# Nanobody variants against a Chloroflexota cupin

This site on a cupin from Chloroflexota mixes two kinds of chemistry. Its strands present isoleucine, leucine and methionine alongside a glutamate, while the surrounding loops carry aspartates, arginine, glutamine and tyrosines. A binder has to cover the greasy surface while making up for the water it strips from the polar groups.

None of these binders has been made or assayed, so all structures and outcomes are predictions.

Target sequence: MPLDISSVPRPEWTPLAQEGCVNVKGKILLIQDNLTIALLRFEPGGMIPERSADYPTDVVCLEGGGFTGVGNEEGELSPGYKALWPADELHRLWTEDESMVALMIEHYTPGG

Starting nanobody (VHH): EVQLVESGGGLVQPGGSLRLSCAASGFTFSDYIMSWVRQAPGKGLEWIGHILRNGNTDYNPSLKSLVTISRDNSKNTLYLQMNSLRAEDTATYYCATSLSVLFPGYLIYWGQGTTVTVSS

Folding the sequences together gives this model.
């Protein structure tokens, strides 16, 4: 099997359009049938408000710091740590006085 | 072959209502997040909203009071109900598939569009 090295498009940072998202931009790095990988960049006071998805998501803090919650539980998210957002659970992600860069890994599987 | 075919567009008076349909084939419709987007003449794409596999919806806040998205998985059909239409709602409306809740504008498959004109 030959080695395949290919370019990846360099998309621009785009503000999230979802209701209640403020001071947060994202860009997709990879999208495949069962996997979406994106970066999120939060300014201080950034917010992705409470919502759910019918697939799980890992959120990995790469730089800065912020907070995440699932259901009634919340916690700090720091570089080198991650949180799991389970399928069908309400989750949220935000910053207060720091900025944050996070890696988002969405585990979407058509057919479940 | 994946196909998404929008219908229901046309001329409508200001204040009127219109329901758009999107017939899907060539894939398992019930497995996908479905989105509506629109493009007004000379403008970029504007995300309207989406509906998840479980029926949960999310909308562009600027349009939330004007639109309702629904799906009928037994008919492989996506719907967009629009009310209280205004001239600025004149656009080509597209249905599309997505694999991400937070990036609904990153479309995998999408249709040819149906044109809605809101005018006296």
């Amino acid at each position: 099997m030959p080695l395949d090295i290919s370019s990846v498009p360099r998309p621009e940072w785009t503000p999230l359009a979802q209701e209640g998202c403020v001071n947060v931009k994202g860009k997709i790095l990879l999208i495949q049938d069962n996997l979406t990988i994106a970066l999120l960049r939060f300014e201080p006071g950034g917010m992705i408000p409470e919502r759910s998805a019918d697939y799980p998501t890992d959120v990995v803090c790469l730089e800065g710091g912020g907070f995440t919650g699932v259901g009634n539980e919340e916690g700090e998210l720091s570089p080198g740590y991650k949180a799991l957002w389970p399928a069908d659970e309400l989750h949220r992600l935000w910053t207060e006085d720091e900025s944050m860069v996070a890696l988002m890994i969405e585990h979407y599987t058509p057919g479940g | 072959e994946v196909q998404l075919v929008e219908s229901g567009g046309g001329l409508v008076q200001p204040g009127g209502s219109l329901r758009l349909s999107c017939a899907a084939s060539g894939f398992t419709f019930s497995d996908y997040i479905m989105s509506w987007v629109r493009q007004a003449p000379g403008k970029g794409l504007e995300w309207i909203g989406h509906i998840l596999r479980n029926g949960n919806t999310d909308y562009n806040p600027s349009l939330k009071s004007l639109v309702t998205i629904s799906r009928d998985n037994s008919k492989n059909t996506l719907y967009l109900q629009m009310n209280s239409l205004r001239a600025e709602d004149t656009a080509t409306y597209y249905c599309a598939t997505s694999l991400s809740v937070l990036f609904p504008g990153y479309l995998i498959y999408w249709g040819q569009g149906t044109t809605v004109t809101v005018s006296s």

Numbering is sequential along each chain and follows no antibody scheme. Cupin residues are marked "target", and all others belong to the nanobody. Each design is made from and compared with the working design, the best so far, which is initially the starting nanobody.

## 1. L99K/S100R

In CDR3, L99 lies against target D33 and Y108, and S100 hydrogen bonds to target E106. With both made basic, the design ranks lower and is set aside.

No reliable bound structure emerges. Positive charges might seem to suit the nearby acids, but the long side chains may not fit, particularly where a small serine already reaches its partner.

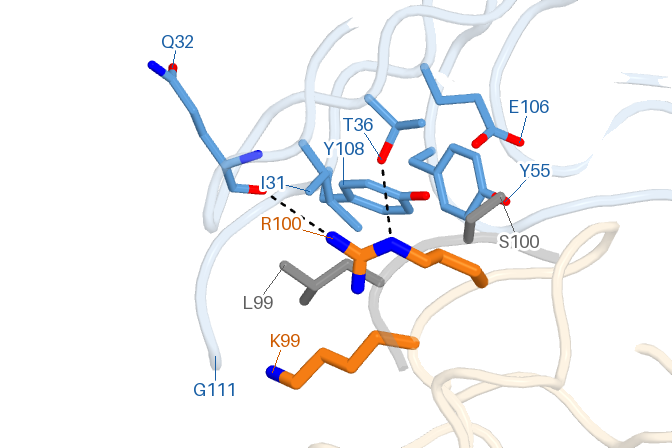
L99K/S100R near target Y55, E106 and Y108, with old side chains in gray, new ones in orange and target residues in blue. In every panel, a dashed line is a polar contact in that particular model; only those that persist from model to model count as bonds in the text.

## 2. Y32L/D58L

Y32 in CDR1 rests on target P110. D58 in CDR2 hydrogen bonds to target Q18 and forms a salt bridge with target R51, though it sits near the like charge of target E19. Predicted affinity falls with leucine at both positions, and neither is kept.

The variant's placement is uncertain. Leucine cannot make the aspartate's polar contacts and lacks the tyrosine's flat ring, so either mutation could be responsible.

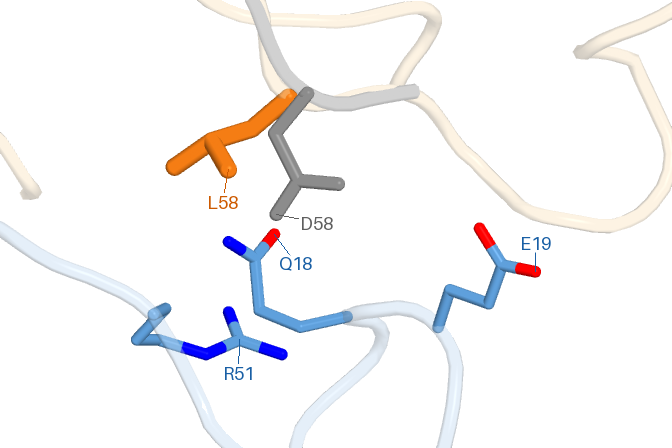
D58L laid onto the working design's pose, beside target Q18, E19 and R51.

## 3. D58T/F103I

D58, the partner of target Q18 and R51, becomes threonine. F103 in CDR3, which covers target L16, G26, I28 and A38, becomes isoleucine. The pair ranks lower, leaving the working design unchanged.

There is no dependable model of the new contacts. Isoleucine probably fills this broad hydrophobic patch less well than a phenyl ring, but removing the charge at 58 may also matter.

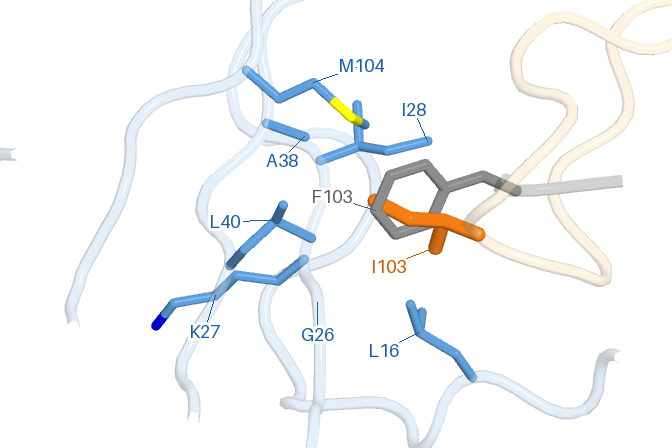
F103I among target L16, G26, I28 and A38.

## 4. L99N/Y106W

L99 contacts target D33 and Y108, while Y106, also in CDR3, lies on target I28 and I31. Asparagine and tryptophan leave the ranking about level and are not adopted.

N99 keeps both neighbors and adds hydrogen bonds to the backbone of target Q32 and D33. W106 retains target I28 but trades target I31 for target P9, and framework K64 stops leaning on target E19. The gains and losses may cancel.

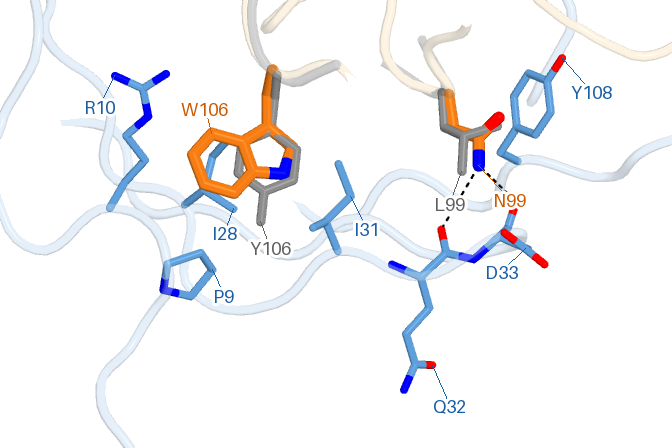
L99N/Y106W with target P9, I28, I31, Q32, D33 and Y108.

## 5. D31Y/P104S

D31 in CDR1 touches target P110 and makes backbone-mediated hydrogen bonds with target Y108 and G111. P104 in CDR3 sits against target Q18. Predicted affinity rises, and D31Y/P104S enters the working design.

Y31 keeps only the proline contact, while S104 hydrogen bonds to target Q18, a plausible gain since a hydroxyl suits an amide. Elsewhere, Y32 leaves target P110 to hydrogen bond with target D33, R53 gains a backbone hydrogen bond to target D54, and Y106 reaches target P9. I33 and R53 each lose a contact with target Y108. With so much shifting, neither mutation can be credited alone.

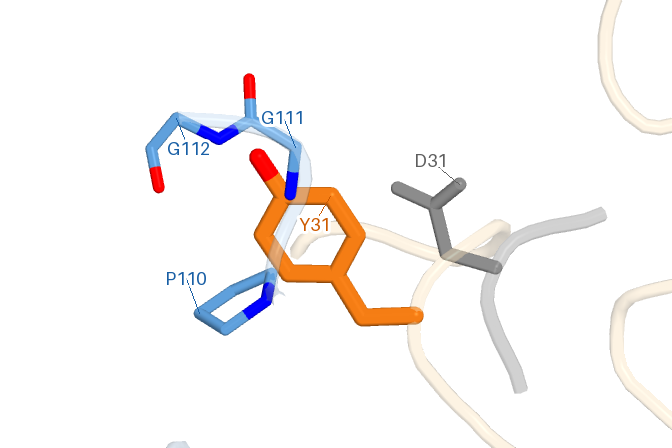
D31Y beside target P110, G111 and G112.

## 6. Y31K/S100Y/Y106L

Y31 rests on target P110, S100 bonds to target E106, and Y106 spans target P9, R10, I28 and I31. The triple mutant ranks far lower and is dropped.

It cannot be placed on the target with confidence. As in design 1, a large residue replaces S100, so crowding near target E106 is a reasonable suspect, although two aromatic contacts change as well.

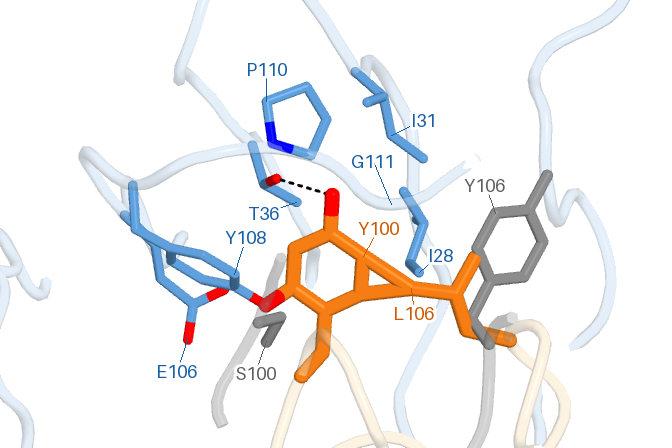
S100Y/Y106L with target I28, I31, E106 and Y108.

## 7. Y31N/L52W

Y31 contacts target P110, and L52 in CDR2 only grazes target D54. Substituting asparagine and tryptophan lowers predicted affinity, so the working design stands.

The bound arrangement is unresolved. A bulky indole may lack room beside the target loop, or the smaller residue at 31 may give up useful packing.

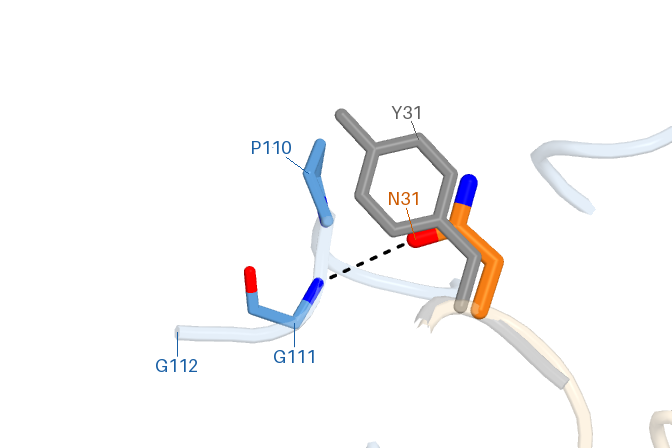
Y31N near target P110, G111 and G112.

## 8. Y31N/H50R/G105D

Y31 again gives up its ring beside target P110. H50 in CDR2 has no consistent target partner, and G105 in CDR3 just brushes target R10. This combination ranks higher and becomes the working design.

D105 forms a salt bridge with target R10 and touches target A17. N31 makes no lasting contact, R50 sits near the like charge of target R51, and both S104 and the V101 backbone lose hydrogen bonds to target Q18. The salt bridge is the likeliest benefit, though it is not tested alone. Since Y31N is tolerated here, L52W looks the stronger suspect in design 7.

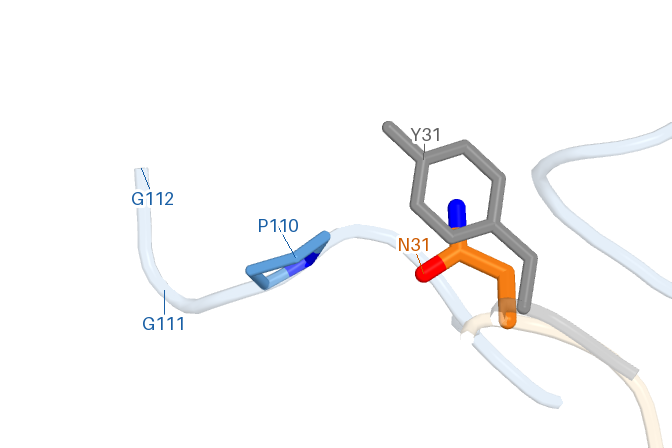
Y31N shown against target P110, G111 and G112.

## 9. L99Y/S100R

L99 now lies against target Y108, and S100 still bonds to target E106. Predicted affinity falls sharply when both are enlarged, and the mutations are discarded.

No trustworthy pose is available. Every large replacement of S100, basic or aromatic, has accompanied a drop, which suggests limited space there, although each came with other mutations.

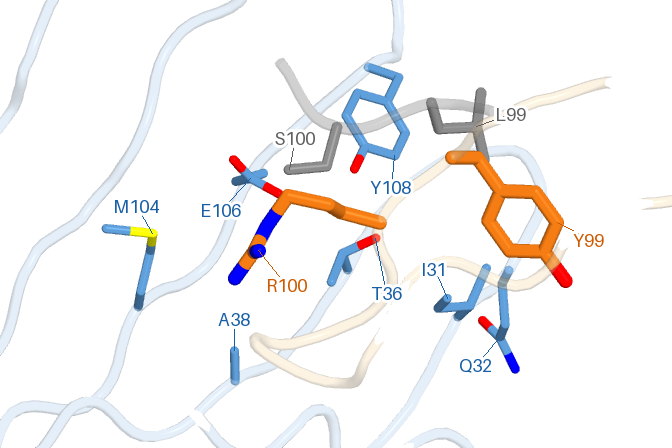
L99Y/S100R laid onto the working design's pose, near target I31, T36, E106 and Y108.

## 10. D105G/Y106H

D105 pairs with target R10 and touches target A17. Y106 contacts target P9, I28 and I31 and hydrogen bonds to that proline's backbone. The variant ranks far below the working design and is not kept.

G105 has no stable partner, and H106 holds only the two isoleucines. Y32 also loses its bond to target D33, while F103 gains target L40. The result fits an important salt bridge at 105, but the histidine may share the blame.

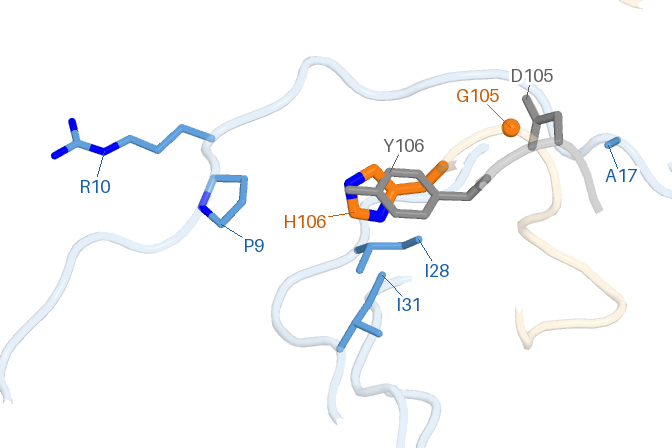
D105G/Y106H with target P9, R10, A17, I28 and I31.

## 11. Y106H/I108V

Y106, on target P9, I28 and I31, becomes histidine with D105 left in place. I108 in CDR3, in marginal contact with target I31, shortens to valine. The design ranks lower, and neither mutation carries forward.

H106 touches all three neighbors but lacks the backbone hydrogen bond, and V108 no longer holds a contact. Either loss could count. The milder drop than in design 10 is consistent with a benefit from D105.

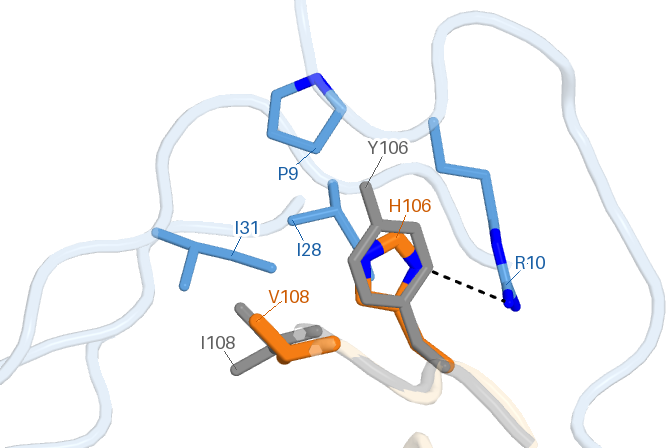
Y106H/I108V beside target P9, R10, I28 and I31.

## 12. L99R/L102W

L99 touches target Y108, and L102 in CDR3 nestles among target L16, Q18, I48 and M104. Predicted affinity is essentially unchanged, so the working design keeps both leucines.

R99 contacts target D33 and Y108 and hydrogen bonds to the aspartate's backbone. W102 loses target L16 but adds target R51, W85 and H91. New hydrogen bonds also link R50 to target Q18 and R53 to the backbone of target D54. There appears to be room for both larger residues, but the contacts do not explain why nothing is gained.

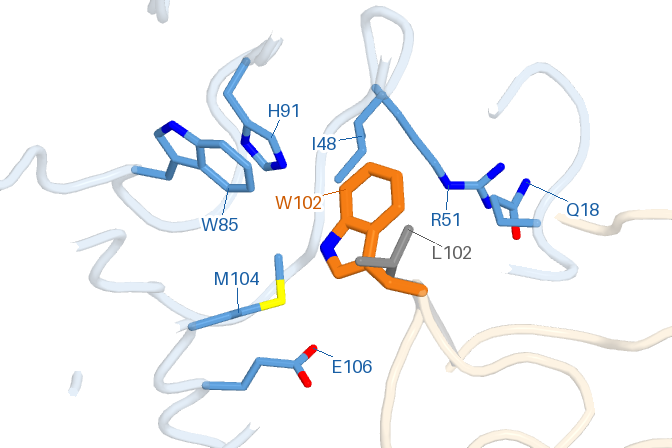
L102W among target Q18, I48, R51, W85, H91 and M104.

## 13. L99H/D105W

Histidine replaces L99 beside target Y108, and tryptophan replaces D105, the salt-bridge partner of target R10. A steep fall in predicted affinity follows, and the pair is rejected.

H99 keeps target Y108 and bonds to the backbone of target D33, while W105 finds no steady partner. F103 gains target E106, and R50 is no longer close to target R51. Because similar contacts at 99 are tolerated in designs 4 and 12, the lost salt bridge is the more likely cause.

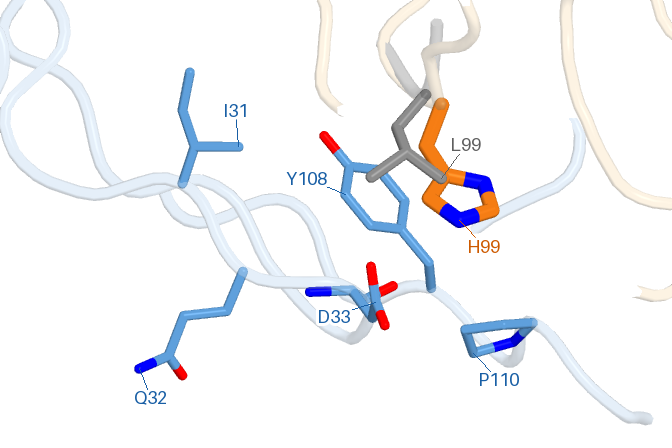
L99H near target Q32, D33 and Y108.

## 14. N54D/Y109H

N54 in CDR2 lightly touches target D54, and Y109 in CDR3 has no regular target contact. The variant ranks about the same, and the working design is retained.

Neither new residue engages the target, and the like-charge approach of R50 to target R51 disappears. Both mutated positions seem peripheral, which may be why an added acid costs little.

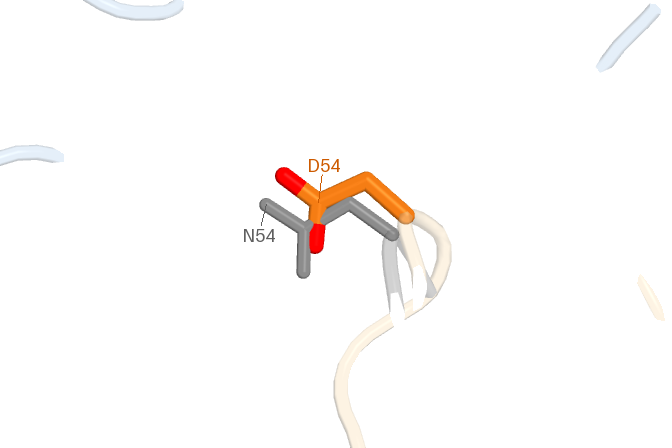
N54D, with no target residue close enough to be drawn.

## 15. Y106A/Y109I

Y106 lies on target P9, I28 and I31 and bonds to the proline's backbone, whereas Y109 has no persistent partner. Replacing both tyrosines raises predicted affinity, and this becomes the working design.

A106 only skims target R10 and I28, and I109 remains unengaged, so the contacts do not explain the gain. The mutations may help CDR3 adopt its bound shape, but their effects cannot be separated. In this setting, the ring at 106 is dispensable.

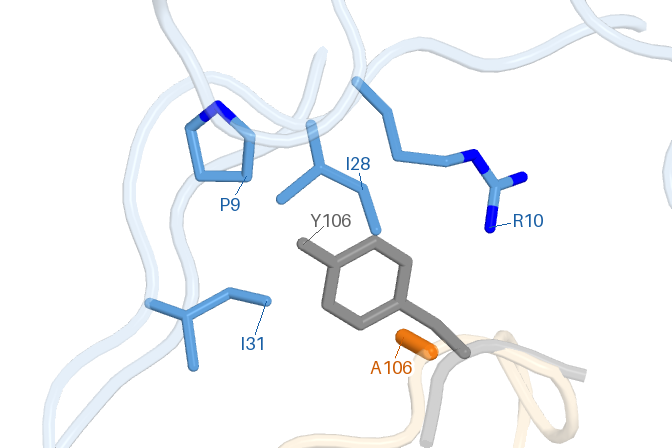
Y106A with target P9, R10, I28 and I31.

## 16. R53M/V101N

R53 in CDR2 forms a salt bridge with target D54. V101 in CDR3 sits against target A53 and Y55, and makes a backbone hydrogen bond with that tyrosine. The double mutant ranks much lower and is set aside.

The prediction gives no convincing complex. Methionine removes a charge pair, and asparagine puts a polar amide where valine made nonpolar contact. Either could be costly.

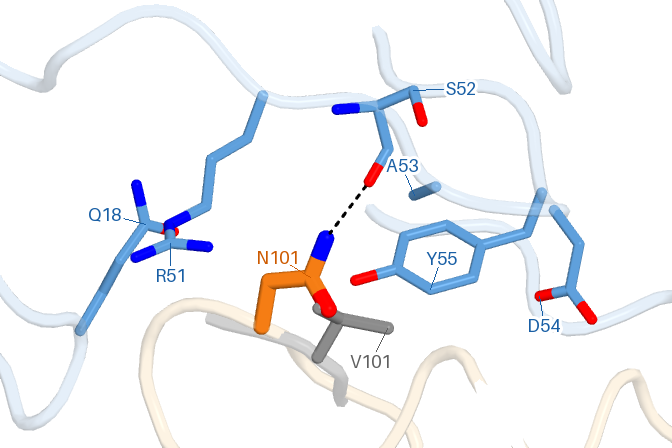
V101N beside target Q18, A53, D54 and Y55.

## 17. T57L/A106H

T57 in CDR2 makes no sustained contact, and A106 is just within reach of target R10 and I28. Predicted affinity falls with leucine and histidine, and neither is adopted.

L57 stays unengaged, while H106 rests on target I28 and I108 loses target I31. R53 gains target Y55, and D58 and V101 both gain target R51, without making up the difference. Histidine at 106 again accompanies a drop, perhaps because its polar ring suits the isoleucine surface poorly, though it is never tested alone.

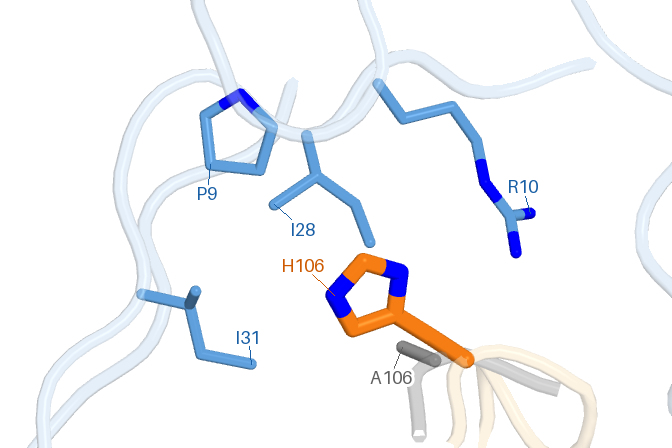
A106H near target P9, R10, I28 and I31.

## The best design

Design 15 is the best overall and ranks far above the start, from which it differs by D31N/H50R/P104S/G105D/Y106A/Y109I. Its interface is predicted with confidence and is formed mostly by CDR3.

Final sequence: EVQLVESGGGLVQPGGSLRLSCAASGFTFSNYIMSWVRQAPGKGLEWIGRILRNGNTDYNPSLKSLVTISRDNSKNTLYLQMNSLRAEDTATYYCATSLSVLFSDALIIWGQGTTVTVSS

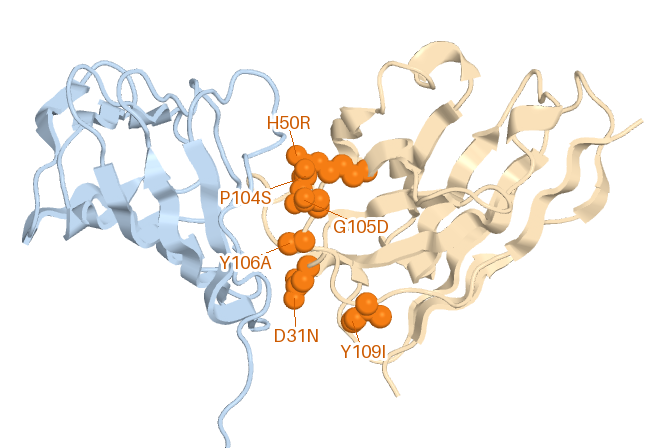
The whole final complex, with the target in pale blue, the binder in pale orange and side chains that differ from the start as orange spheres.

## What this target wants from a binder

The predictions favor a hydrophobic center in CDR3: V101 on target A53 and Y55, L102 among target L16, Q18, I48 and M104, and the ring of F103 on target L16, I28 and A38. At its flanks, I108 meets target I31, and L99 meets target D33 and Y108. Asparagine or arginine at 99 and tryptophan at 102 appear tolerated, without clear benefit.

Around that center, they favor matched polar partners. An acid at 105 facing target R10 has the strongest support, followed by a small hydrogen-bonding residue at 100 for target E106. R53 pairs with target D54, S104 bonds to target Q18, and Y32 bonds to target D33. Position 106 can be as small as alanine, at least alongside I109.

The predictions disfavor bulk at 100, loss of the acid at 105 and histidine at 106. More tentatively, they argue against tryptophan at 52, uncharged residues at 53 or 58, a polar residue at 101 and a smaller one at 103. All mutations come in combinations, so each preference for a single position remains an inference.